# Side-chain recognition between a minibinder and a MerR-type protein

The target is an HTH merR-type domain-containing protein from Pseudomonadota, or possibly one domain of it.

Target sequence: MDLWMGSMRLVPTRQALQLTGLSPAKLREWTSRRALIPIDVPPRSQGSSGQYSWQTILVLRLAVTLKEKFSLELQAHRGIFDSLHRYLKNRSFIALWDKTLALRGPTDWQLVDESTDEPLRVDAIMLRLNPHLEVLAEGFALPGKFGGSAQLDLFPASPIGSRRSQDVAHARTPSTRYASRRRRSA

Starting minibinder sequence: MELTLTKEEKEYIKKNYSRPARILAMFYLMGDSDEELEEYIQNYDEEERANLRELLKELKELEEKQKNQ

Here is the predicted structure of the unmutated complex.
């Protein structure tokens, strides 16, 4: 049982708030009573902290992005959050690296490898996962000290796309064969 | 498996390891299984695999030291 769950790392509500940018009221609304994105371990008593996996926090971050950047009605898309959250429960962190989430309708989503440059032939909202995964890795690796937008100097954003003195639309020699060869459209 | 890294350890990894190795470190810190880490390593040529395995060994040693302190 523990093998396919791995050593699931959980964070308390305080860190979940920091990692998602949600207010306490909003986090409670989305994870408890209306259970748009159910909490992993509910609080044992009033005032105690619940516990959140990185998978749950990832879905929460994606919901925030959809609401704030795309004005998406979250309840109308409950099917996406239900199925995505279930899908992620059995996935490792590495399995999501270099993936983009394509939303094609209220119950229709697909993960697309960034290694392929083949454009979708349908309309979709595209959410790149790597930026969220980087925030999660930093937050879970350094418990207790976060800004929601903390810089991730250790992780893959090293200098390729963030060189401030260079137009870095091209990567000369990507050192990874994991298909992160500038397939980020950003 | 709750390895944390000091600022100096992060800087050392950033300066001395390739981007694929730094990504591997992220996967390790997030608790991915040895089987999945090995699968990631297999995507690279022999020279890069050696770098990846060296970093993984160092991370495991650091984790052991933290548990014994």
């Amino acid at each position: 049982m523990d093998l396919w769950m791995g050593s699931m790392r959980l964070v308390p509500t305080r860190q979940a708030l920091q990692l998602t940018g949600l207010s306490p009221a909003k986090l409670r609304e989305w994870t408890s009573r209306r259970a748009l994105i159910p909490i992993d371990v509910p609080p044992r008593s009033q005032g105690s902290s619940g516990q959140y996996s990185w998978q749950t926090i990832l879905v929460l971050r994606l919901a925030v992005t959809l609401k704030e950047k795309f004005s998406l009605e979250l309840q109308a898309h409950r099917g996406i959050f239900d199925s995505l959250h279930r899908y992620l429960k059995n996935r490792s962190f590495i399995a999501l690296w270099d993936k983009t989430l394509a939303l094609r309708g209220p119950t229709d989503w697909q993960l697309v490898d960034e290694s392929t440059d083949e454009p979708l032939r349908v309309d979709a909202i595209m959410l790149r996962l790597n930026p969220h995964l980087e925030v999660l890795a930093e937050g879970f690796a350094l418990p207790g000290k976060f800004g929601g937008s903390a810089q991730l100097d250790l992780f893959p954003a090293s200098p390729i796309g963030s060189r401030r003195s260079q137009d870095v639309a091209h990567a000369r020699t990507p050192s990874t064969r994991y298909a992160s060869r500038r397939r980020r459209s950003a | 498996m709750e390895l944390t890294l000091t600022k100096e350890e992060k800087e050392y990894i950033k300066k001395n390891y390739s981007r694929p190795a730094r990504i591997l470190a992220m996967f390790y810190l997030m608790g991915d299984s040895d089987e999945e880490l090995e699968e990631y390593i297999q995507n690279y040529d022999e020279e890069e695999r050696a770098n990846l395995r060296e970093l993984l060994k160092e991370l495991k040693e650091l984790e052991e030291k933290q548990k014994n302190q």

All structures here are computed, and every statement about binding is a prediction drawn from a modeled interface, not a measurement.

## Step 1: M26I

With M26I, in its second helix, the design is expected to be a weaker binder. The original methionine lies against target residues W97, A137 and F155, whereas the variant cannot be placed reliably on the target. Isoleucine is also hydrophobic, but it is shorter and branches next to the backbone, so it probably cannot follow this surface as a flexible methionine does. M26 stays.

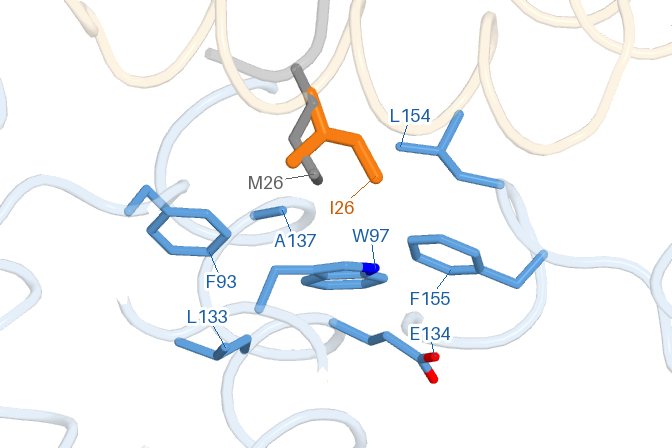
M26I is shown near target W97, A137 and F155, with the old side chain in gray, the new one in orange and target residues in blue. Throughout, dashed lines are the polar contacts of just the one model drawn; some don't hold up in repeat predictions, and the text doesn't count them.

## Step 2: F27W

F27W, one position along the same helix, is predicted to be strongly deleterious. The binder's phenylalanine rests on a hydrophobic patch formed by target F93, I94 and W97. With tryptophan, the model finds no convincing binding arrangement. Aromatic character alone is evidently not enough, and the larger double ring may not fit. The change is dropped.

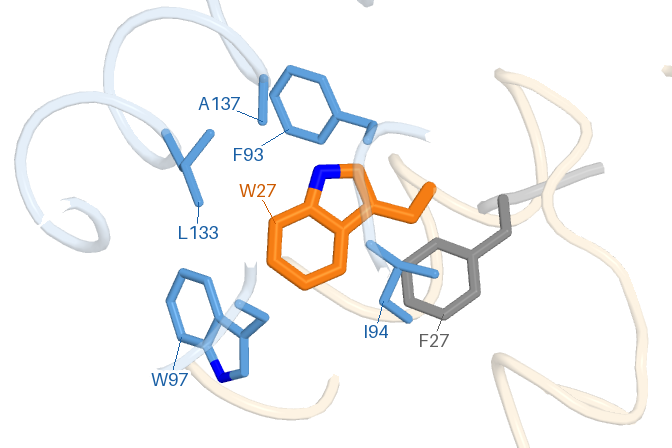
F27W is shown with target F93, I94 and W97.

## Step 3: D32Q

Changing the binder's loop residue by D32Q is predicted to be deleterious. The aspartate touches target F93 and I94 and hydrogen-bonds to the backbone of both, while the variant's placement is uncertain. A short carboxylate is well suited to accepting bonds from backbone NH groups. Glutamine is longer and uncharged, and probably cannot reproduce that geometry. D32 is retained.

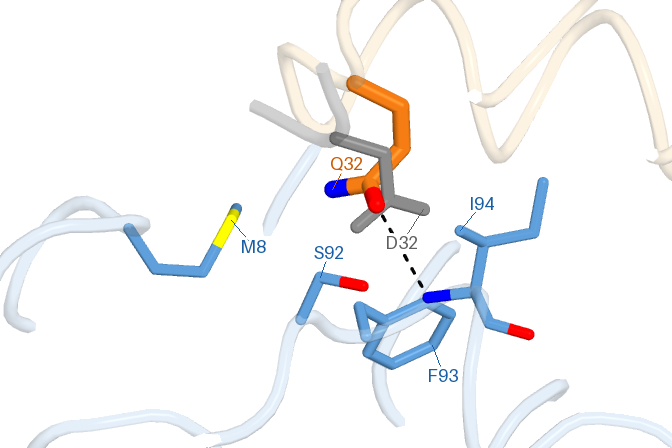
D32Q is shown beside target S92, F93 and I94.

## Step 4: F27H

The F27H variant is expected to be a much weaker binder. No dependable complex emerges to replace the one in which phenylalanine meets target F93, I94 and W97. Histidine keeps a flat ring but is smaller and more polar, likely a poor match for these nonpolar partners. The working design keeps F27.

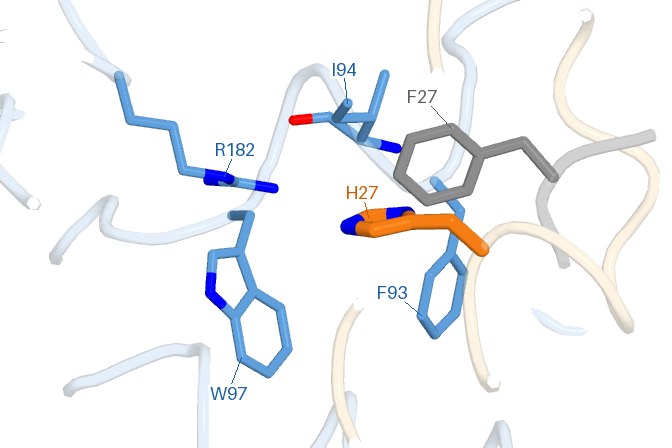
F27H is shown with target F93, I94 and W97.

## Step 5: L3V

L3V, in the binder's N-terminal loop, is predicted to be neutral. Leucine only grazes target R9, and valine makes no lasting contact as the binder moves a little. Such a marginal interaction seems to contribute little, and the change is not carried forward.

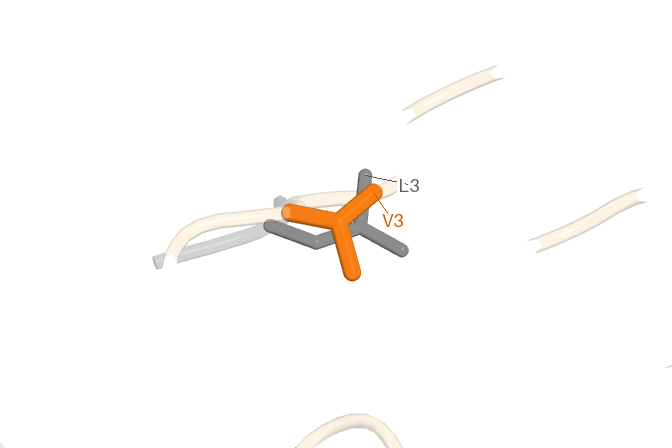
L3V is shown with the old binder superimposed on the new pose and no target residue near enough to draw.

## Step 6: F27L

For F27L, the prediction is a strongly deleterious effect. Leucine preserves hydrophobicity, yet the variant has no trustworthy placement against target F93, I94 and W97. Taken with tryptophan and histidine, this suggests that the patch selects for the size, flatness and nonpolar face of phenylalanine together. F27 again stays.

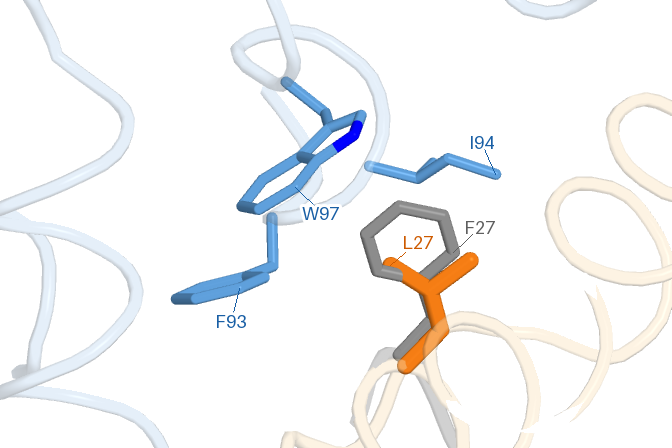
F27L is shown with target F93, I94 and W97, the variant overlaid on the earlier design's pose.

## Step 7: L29V

L29V, in the second helix, yields what is expected to be a stronger binder. Like leucine, valine touches target A141 and takes part in a backbone hydrogen bond with target R9. The gains appear elsewhere as the binder resettles. Its E2 now lies against R9 and forms a salt bridge with it, and its L5 makes a backbone-to-backbone hydrogen bond with A141.

The smaller side chain may let the binder's N-terminal segment approach more closely. This variant becomes the working design.

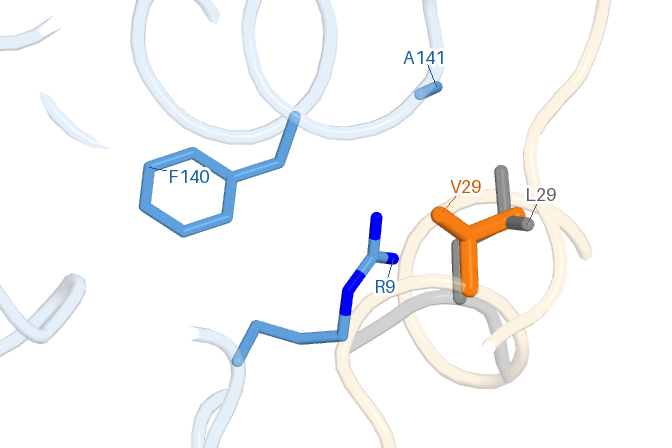
L29V is shown with target R9, F140 and A141, the old binder superimposed on the new pose.

## Step 8: K10Y

Adding K10Y, in the first helix, is predicted to be highly beneficial. Lysine forms a salt bridge with target E138 and touches L142. Tyrosine gives up the charge pair and lies against both residues, and a small repositioning brings binder L5 into closer contact with target A141.

An exposed salt bridge often contributes little, because water competes for both charges. A broad ring covering L142 and the carbon chain of E138 plausibly offers more. The working design now carries both L29V and K10Y.

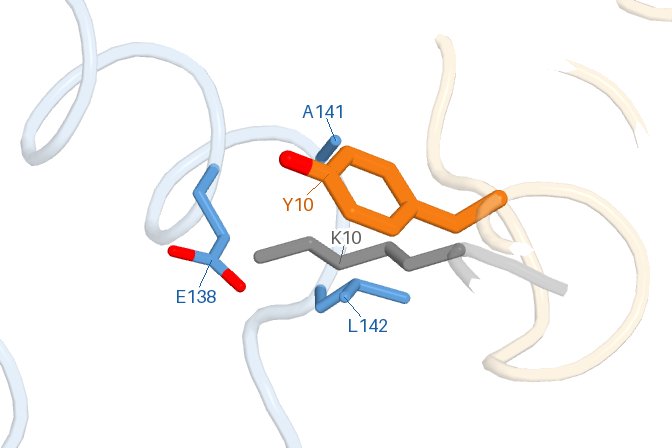
K10Y is shown with target E138, A141 and L142.

## Step 9: E9I

E9I, also in the first helix, is predicted to be strongly deleterious. The glutamate has no regular partner on the target, whereas isoleucine meets target Q151, L152 and F155. The binder also moves, and its L5 loses the close fit against target A141. The new hydrophobic patch may compete with the established arrangement, a reminder that added contacts need not help. The change is discarded.

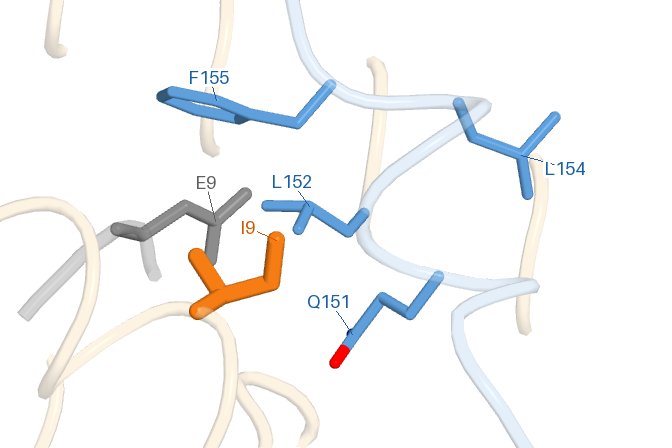
E9I is shown with target Q151, L152, L154 and F155.

## Step 10: I23M

With I23M in the second helix, the design is expected to be a far weaker binder. Isoleucine sits against target W97. Methionine keeps that contact and also reaches target E134, but the binder adopts a different pose. The compact, branched isoleucine may seat the helix on W97 in a way that a longer, more mobile chain cannot. I23 remains.

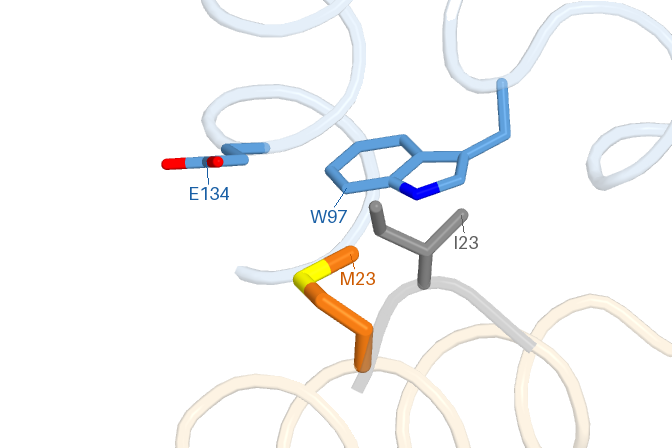
I23M is shown with target W97 and E134.

## Step 11: V29Y

V29Y is predicted to be deleterious. In the working design, valine touches both F140 and A141 of the target. Tyrosine retains A141 and the backbone hydrogen bond with target R9, but loses F140 as the binder adjusts. Since valine is favored over both leucine and tyrosine, this site appears to prefer a compact side chain. V29 is kept.

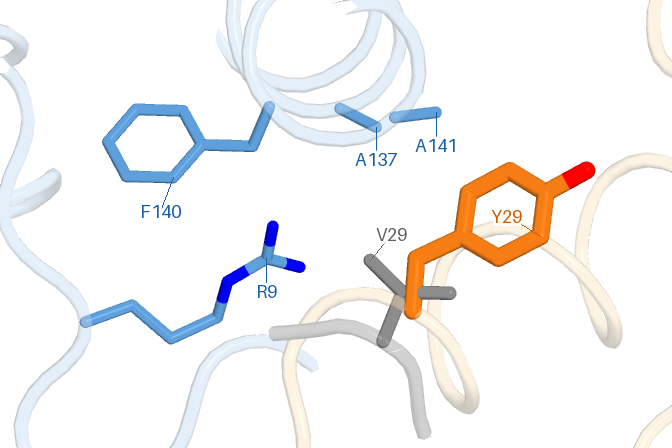
V29Y is shown with target R9, A137, F140 and A141.

## Step 12: E8F

The effect of E8F, in the first helix, is predicted to be neutral. Glutamate makes no persistent contact, and phenylalanine merely brushes target T173 in a somewhat altered pose. A large hydrophobic group apparently gains little without a surface to bury itself against. The working design is unchanged.

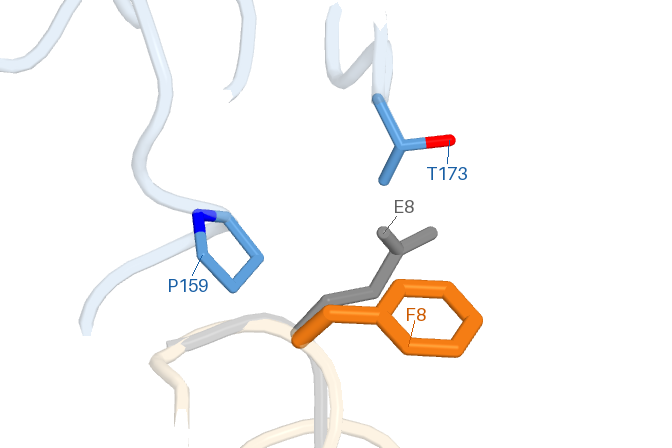
E8F is shown with target P159 and T173, the old binder superimposed on the new pose.

## Step 13: E61W

E61W, in the fourth helix, is expected to leave binding about the same. Although the binder moves somewhat, neither glutamate nor tryptophan engages the target consistently. The position seems to lie outside the recognition surface, and the change is not adopted.

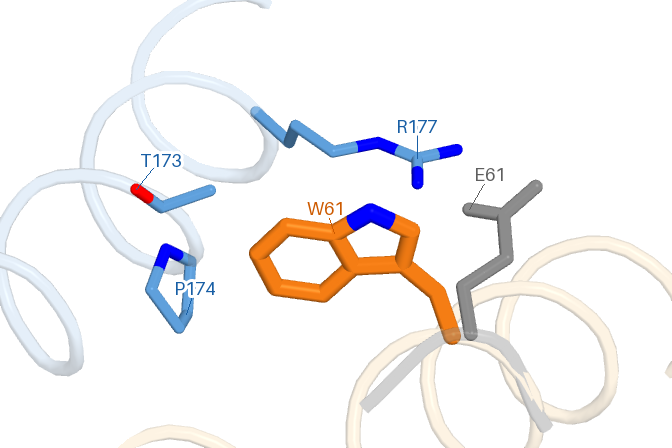
E61W is shown with target T173, P174 and R177, the old binder superimposed on the new pose.

## Step 14: Y12E

Y12E, in the first helix, is predicted to be neutral. The binder's position varies a little, but neither side chain has a stable target partner. Trading a ring for a negative charge probably matters little because, unlike binder Y10, this tyrosine does not form part of the interface. Y12 stays.

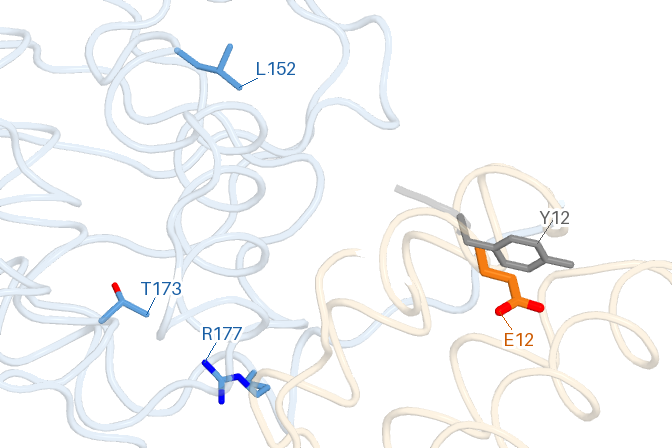
Y12E is shown with target L152, T173 and R177.

## Step 15: S33W

The loop variant S33W is expected to be a much weaker binder. Serine has no sustained contact with the target, yet with tryptophan the complex can no longer be modeled reliably. The contacts do not explain this. One possibility is that the bulky ring disturbs the loop that positions neighboring D32. Serine is retained.

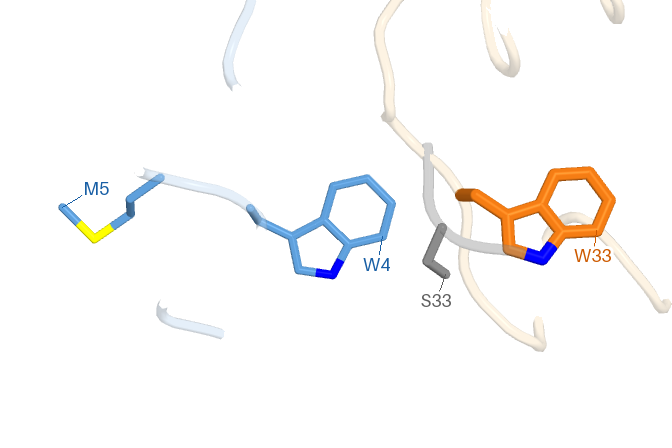
S33W is shown with target W4 and M5.

## Step 16: E9R

Reversing a charge in the first helix with E9R is predicted to be neutral. Arginine, like glutamate, forms no lasting target contact, though the pose moves a little. Either charge is therefore tolerated, which suggests that the penalty for isoleucine comes from its hydrophobicity or branched shape. E9 stays.

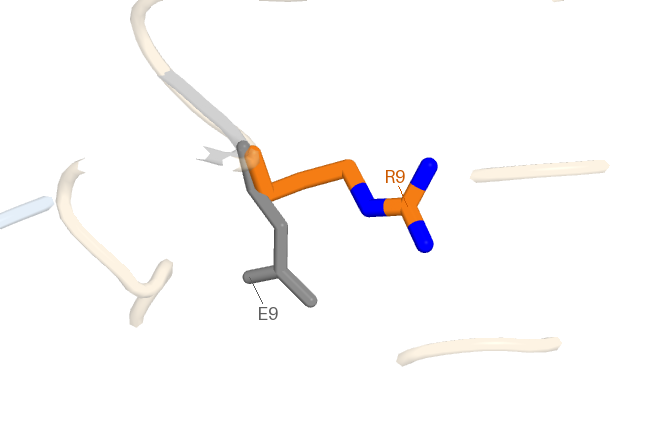
E9R is shown with the old binder superimposed on the new pose and no target residue near enough to draw.

## The resulting design and what the target favors

The best design combines L29V and K10Y. It has a confidently modeled interface and is expected to be a much stronger binder than the starting sequence.

Final sequence: MELTLTKEEYEYIKKNYSRPARILAMFYVMGDSDEELEEYIQNYDEEERANLRELLKELKELEEKQKNQ

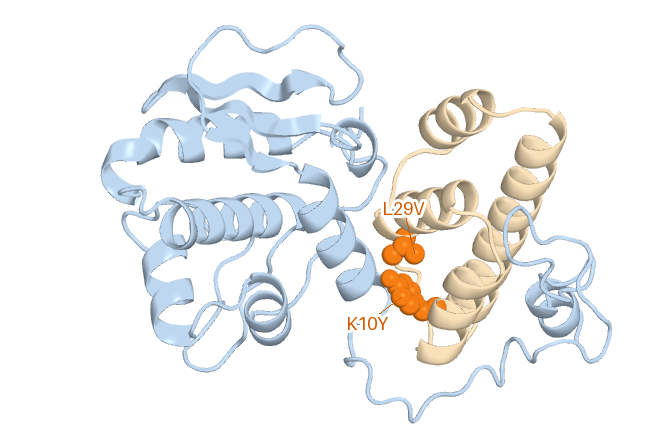
The final complex is shown with the target in pale blue, the binder in pale orange and the changed side chains, Y10 and V29, as orange spheres.

The predictions favor a closely fitted hydrophobic face on the binder's second helix. They prefer branched I23 against target W97, flexible M26 across W97, E134 and A137, phenylalanine at 27 against F93, I94 and W97, and compact V29 beside F140 and A141. Binder M30 completes this face against target W54, F93, A137 and F140, although no alternative is tested there.

At one edge, the predictions favor the short carboxylate of binder D32, bonded to the backbone of target F93 and I94. Nearby, the untested binder residues E36 and Y40 touch target I94, and E36 hydrogen-bonds to S92. At the other edge, tyrosine at binder position 10 is preferred to lysine over target E138 and L142, while the N-terminal loop lies along target R9, A141 and P143.

The predictions disfavor reshaping binder positions 23, 26, 27 and 32, even conservatively, as well as a bulky ring at 29 or 33 and isoleucine in place of a charged residue at 9. The changes tried at 3, 8, 12 and 61 make little predicted difference. Overall, the models favor a precise fit on the main patch over extra contacts around it.